Mutating a minibinder against type-2 ice-structuring protein

The target was type-2 ice-structuring protein from Clupeocephala: MLAALLVCAMVALTRAANGDTGKEAVMTGSSGKNLTECPTDWKMFNGRCFLFNPLQLHWAHAQISCMKDGANLASIHSLEEYAFVKELTTAGLIPAWIGGSDCHVSTYWFWMDSTSMDFTDWCAAQPDFTLTECCIQINVGVGKCWNDTPCTHLHASVCAKPATVIPEVTPPSIM

The starting 65-residue minibinder: MAKIEIEIEKRLGKFTVVVPVIDDDGLPLPPVNQTLETEAEARAAIPDRRAVGEKKLEEWRRRRQ

All structures and outcomes here came from comparing computed models, and none was measured.

1. The first round changed binder Leu12 to Glu and Pro30 to Asn. Leu12 had rested against target Leu79 and Glu80, and Pro30 against target Trp109 and Met117. Once both mutations were in, predicted affinity was lower than for the starting design, which remained the reference (the best design so far). No reliable pose emerged, perhaps because polar side chains suited these largely greasy patches poorly.

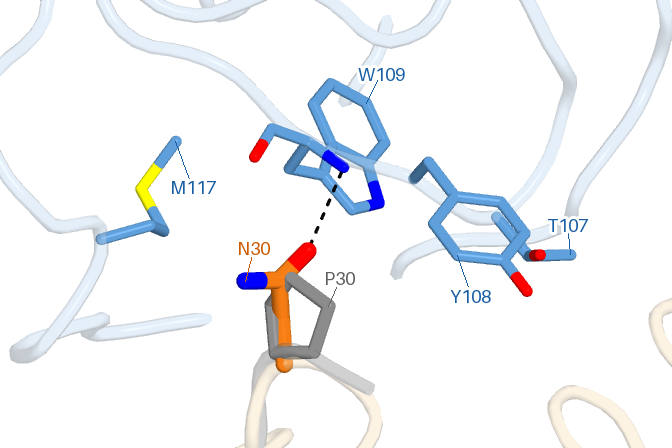
Pro30 to Asn near target Trp109 and Met117, with the old side chain gray, the new one orange and target residues blue. Only one of the repeated predictions is pictured each time, with dashes for its possible hydrogen bonds; a bond that most other predictions lack is treated as absent in the text.

2. Binder Leu29, touching target Tyr108, became Arg, and Arg49, hydrogen-bonded to the target backbone at Cys123 and Gln126, became Phe. Modeling suggested that the binder lost much of its affinity. Its placement was uncertain, but Phe could not have supplied arginine's hydrogen bonds.

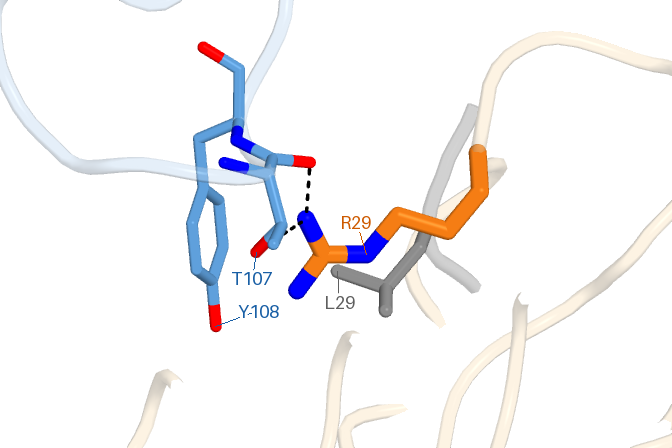
Leu29 to Arg beside target Thr107 and Tyr108.

3. In the binder's helix, the backbone-bonding Arg49 became Ile, and Trp60, packed against and hydrogen-bonded to target Tyr108, became Phe. This variant was predicted to engage far less strongly than the reference. It had no dependable pose; losing Arg49 was again a suspect, though never tested alone.

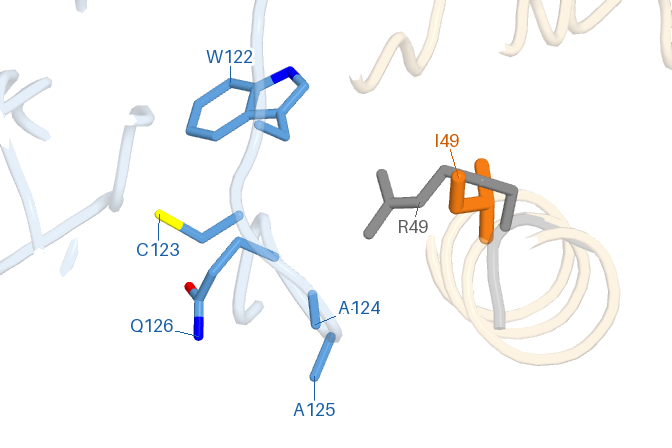
Arg49 to Ile, laid onto the earlier design's pose, near target Cys123 and Gln126.

4. The binder was altered by Asp48 to Glu and Arg63 to Glu. Asp48 had touched target Ala124 and bonded to the Ala125 backbone, while Arg63 lay against target Ser106. The modeled grip stayed about the same, and neither mutation was kept. Glu48 preserved the backbone bond and Glu63 only grazed Ser106; gains and losses elsewhere may have balanced.

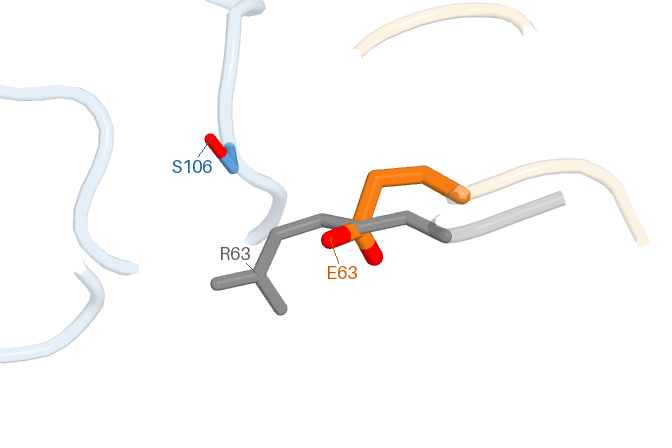
Arg63 to Glu beside target Ser106.

5. Asp48 to Glu, beside target Ala124 and Ala125, returned with Trp60 to Tyr, facing target Tyr108. When these went into the binder, predicted affinity rose, giving a new reference. Glu48 held the Ala125 backbone, and Tyr60 met Tyr108 without a hydrogen bond. Binder Thr35 gained a bond to target Asp121, but had done so in round 4 too, so the contacts did not clearly explain the improvement.

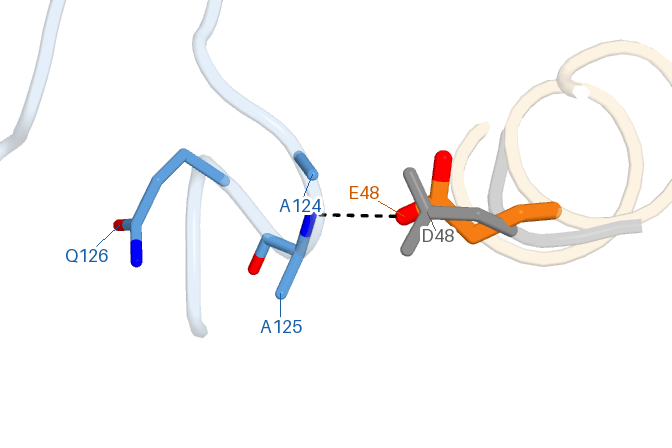
Asp48 to Glu near target Ala124, Ala125 and Gln126.

6. Next came Pro31 to Tyr and Asn33 to Gln in a binder loop. Both old residues had made backbone hydrogen bonds with target Thr120; Pro31 also touched target Asp118, and Asn33 paired backbones with target Trp122. The computed binding outlook was strongly negative. No trustworthy complex formed, possibly because the loop lost the shape that aligned those bonds.

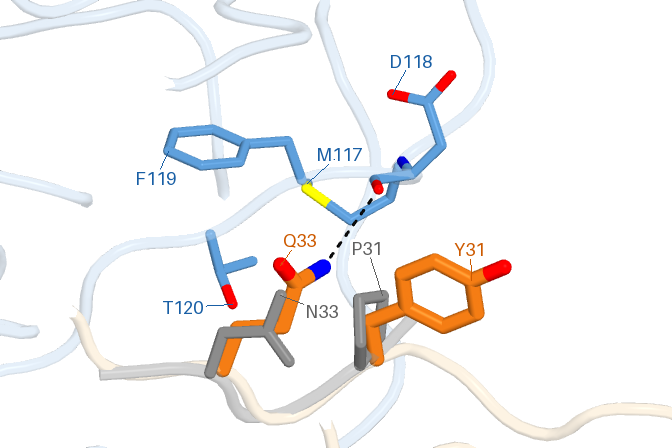
Pro31 to Tyr and Asn33 to Gln near target Asp118 and Thr120.

7. Binder Val52, by then only brushing target Gln126, Pro127 and Phe129, became Ile, and Lys55, lying on Phe129, became Arg. With both in the sequence, expected affinity was higher, and this became the reference. Ile52 packed against target Ala125 while Arg55 stayed on Phe129. The extra methyl may have filled a gap, and arginine's flat end may have suited the ring.

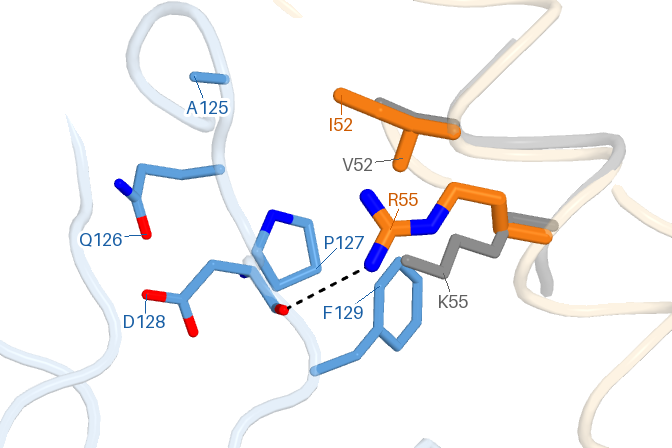
Val52 to Ile and Lys55 to Arg near target Ala125 and Phe129.

8. Binder Asn33, bonded to target Thr120 and Trp122, became Pro, and Lys56, against target Thr107 and Phe129, became Tyr. Modeling indicated a large loss of affinity. The pose was unresolved, but proline lacks a backbone NH and plausibly disrupted the pairing.

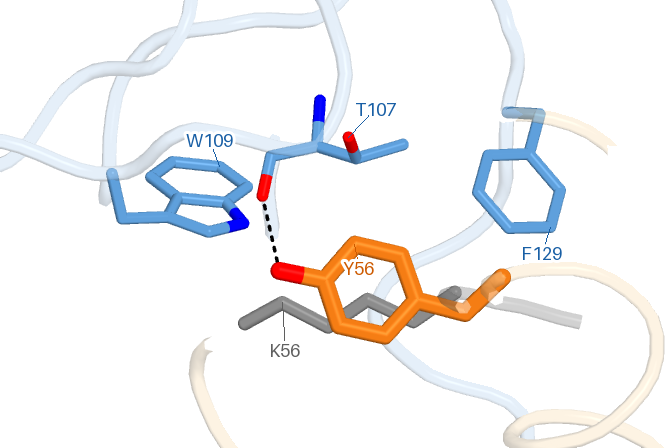
Lys56 to Tyr near target Thr107, Trp109 and Phe129.

9. Binder Arg11, salt-bridged to target Glu80 in the reference, became Tyr, and Leu12, on target Leu79 and Glu80, became Ile. The variant engaged far more weakly than the reference in the prediction. It could not be placed reliably; either the lost charge or isoleucine's branching near the backbone might have hurt.

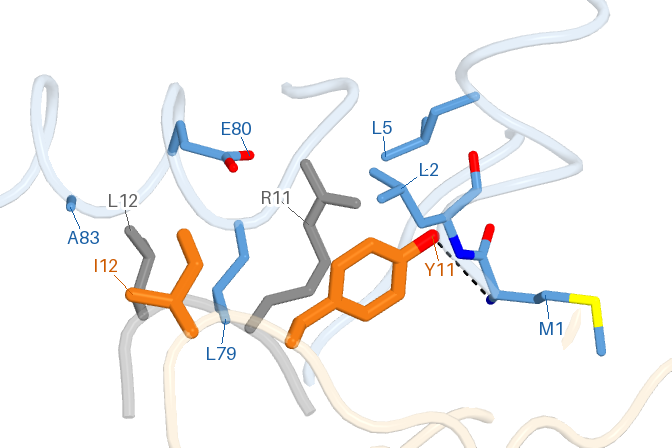
Arg11 to Tyr and Leu12 to Ile near target Leu79, Glu80 and Ala83.

10. The same binder pair, facing target Leu79 and Glu80, was altered by Arg11 to Met and Leu12 to Trp. The predicted grip loosened greatly. No convincing pose remained, and tryptophan may have been too bulky for leucine's spot.

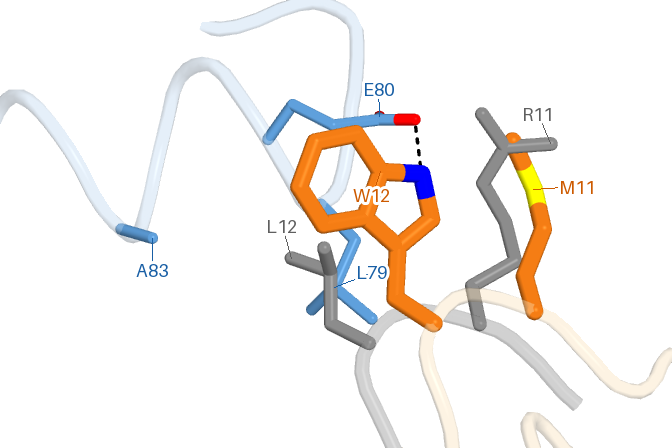
Arg11 to Met and Leu12 to Trp near target Leu79 and Glu80.

11. Binder Leu12, on target Leu79 and Glu80, became Asp, and Tyr60, on target Tyr108, became Lys. When these went in, computed affinity fell sharply. The arrangement was uncertain, but Asp could have repelled Glu80, and Lys gave up aromatic packing.

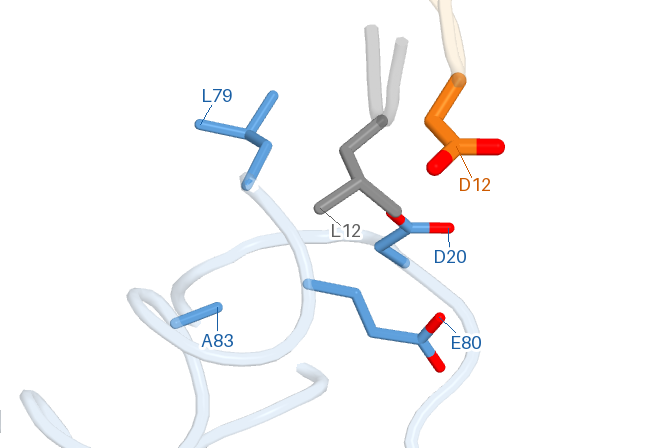
Leu12 to Asp near target Leu79, Glu80 and Ala83.

12. This round paired binder Leu12 to Phe, at the target's Leu79 patch, with Ile52 to Ala, where Ile had met target Ala125. The predicted outlook for binding was much poorer. With no settled pose to inspect, crowding by Phe and a gap left by Ala were both possible causes.

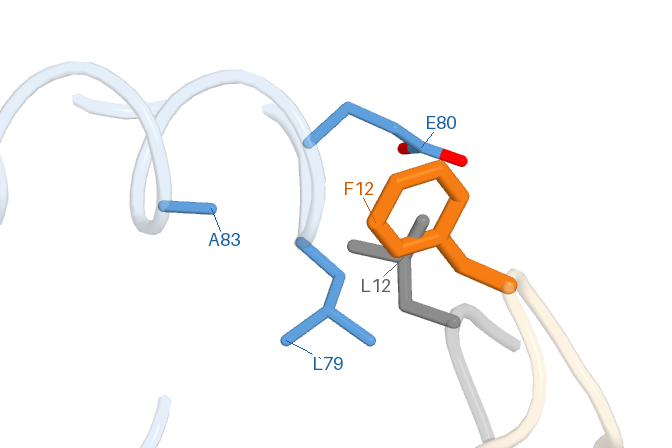
Leu12 to Phe near target Leu79, Glu80 and Ala83.

13. Binder Gln34, skimming target Asp121 through Ala124, became Pro, and Tyr60, against target Tyr108, became Phe. Once both were present, predicted affinity was far lower. No clear pose emerged. Proline may have distorted the strand between binder Asn33 and Thr35, though the lost hydroxyl could also have mattered.

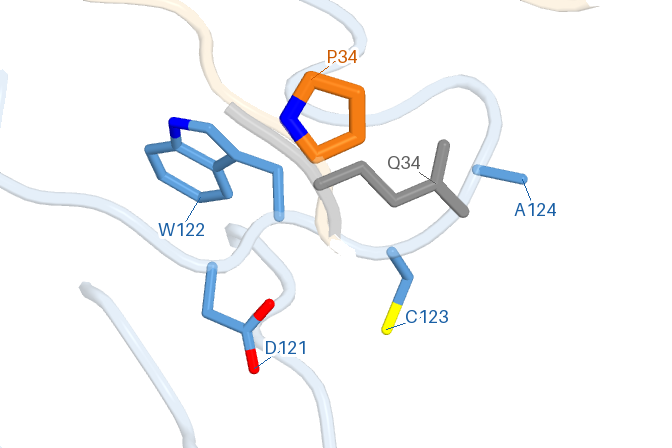
Gln34 to Pro alongside target Asp121 through Ala124.

14. Binder Arg11, paired with target Glu80, became Lys, and Lys56, on target Thr107 and Phe129, became Gln. Modeling suggested that the binder gained affinity, and both mutations were carried forward. Lys11 made only glancing contact, while Gln56 retained the packing and hydrogen-bonded to the Thr107 backbone, a possible source of the gain.

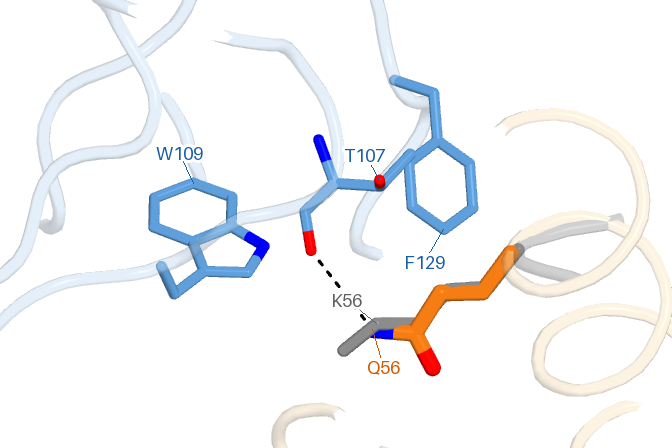
Lys56 to Gln near target Thr107, Trp109 and Phe129.

15. Binder Leu12 became Met and Thr35 became Asn. Both had touched target Leu79, with Thr35 also bonding to target Asp121. This variant was modeled to engage far less strongly than the reference. Both new residues kept the old contacts and others appeared, so the contacts did not explain the drop.

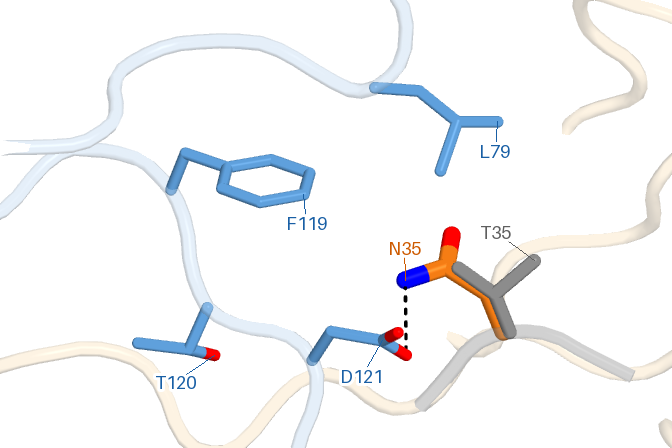
Thr35 to Asn near target Leu79 and Asp121.

16. The binder was altered by Val21 to Ile and Leu27 to Asn, loop positions without lasting target contact. Its predicted grip tightened, making this the reference. Neither new residue held the target, but binder Pro31 gained packing with target Phe119, and binder Val32 with target Trp122, while Gln56 let go of target Thr107. The loop may have settled into a better fit.

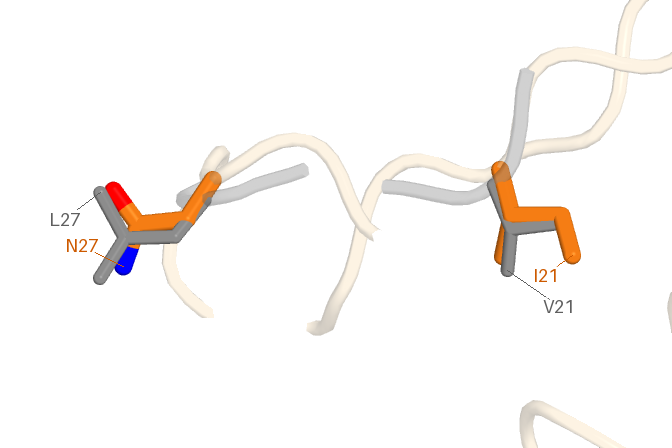
Val21 to Ile and Leu27 to Asn, with no target residue close enough to draw.

17. Binder Pro31, along target Asp118 through Thr120, became Asp, and Arg55, on target Phe129, became Glu. With these put in, expected affinity fell steeply. The pose was indeterminate; Asp31 may have relaxed the loop or repelled Asp118.

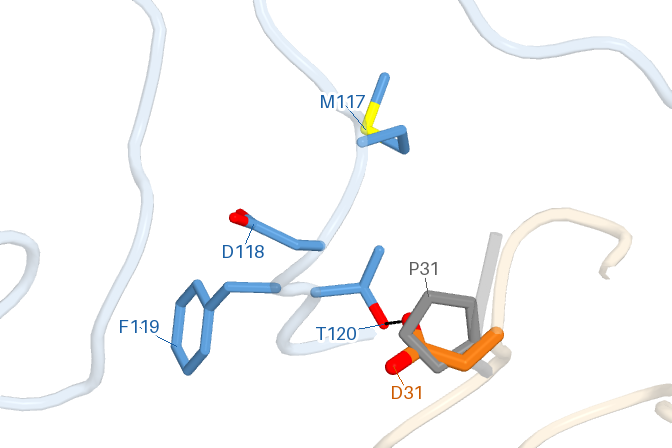
Pro31 to Asp near target Asp118, Phe119 and Thr120.

18. Binder Leu12, on target Leu79 and Glu80, became Arg, and Arg55, on target Phe129, again became Glu. The modeled binding outlook was strongly unfavorable. Arg12 touched Glu80 but lost Leu79, while Glu55 stayed on Phe129. Lost hydrophobic packing or an acid against the ring could have been responsible.

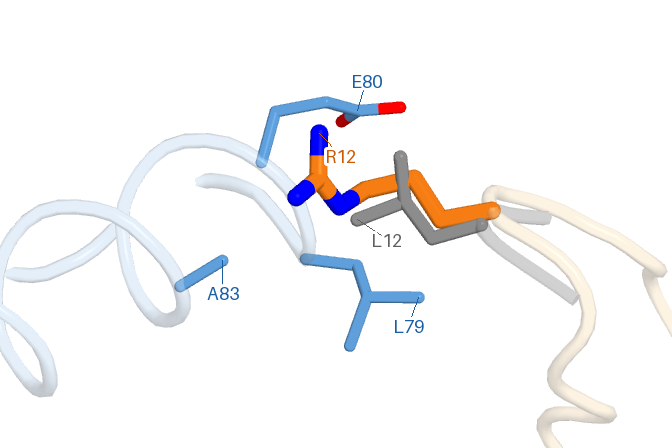
Leu12 to Arg near target Leu79, Glu80 and Ala83.

The best design came from round 16, with a confidently modeled interface and far better predicted binding than the start. It carried Arg11 to Lys, Val21 to Ile, Leu27 to Asn, Asp48 to Glu, Val52 to Ile, Lys55 to Arg, Lys56 to Gln and Trp60 to Tyr.

Its sequence: MAKIEIEIEKKLGKFTVVVPIIDDDGNPLPPVNQTLETEAEARAAIPERRAIGERQLEEYRRRRQ

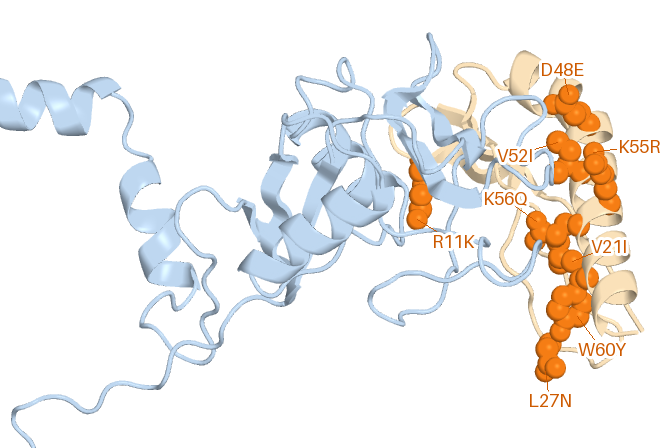
The final complex, with the target pale blue, the binder pale orange and mutated side chains as orange spheres.

Overall, the predictions favored a binder that followed the target from Met117 to Gln126. Binder Pro30, Pro31 and Val32 supplied nonpolar packing, Asn33 and Thr35 hydrogen-bonded along target Thr120 to Trp122, and binder Glu48 and Arg49 held the target backbone beyond. On one flank they favored Leu12 against target Leu79, beside a positive residue at binder position 11; Lys11 bridged to target Glu80 in the final model. On the other they favored Ile52, Arg55 and Gln56 around target Phe129, and Tyr60 against target Tyr108.

The predictions disfavored every variant that replaced binder Leu12, Pro30, Pro31, Asn33, Thr35 or Arg49, or that introduced Pro34, Glu55, Phe60 or Lys60. Because mutations always came in pairs, these single-position preferences remained inferences.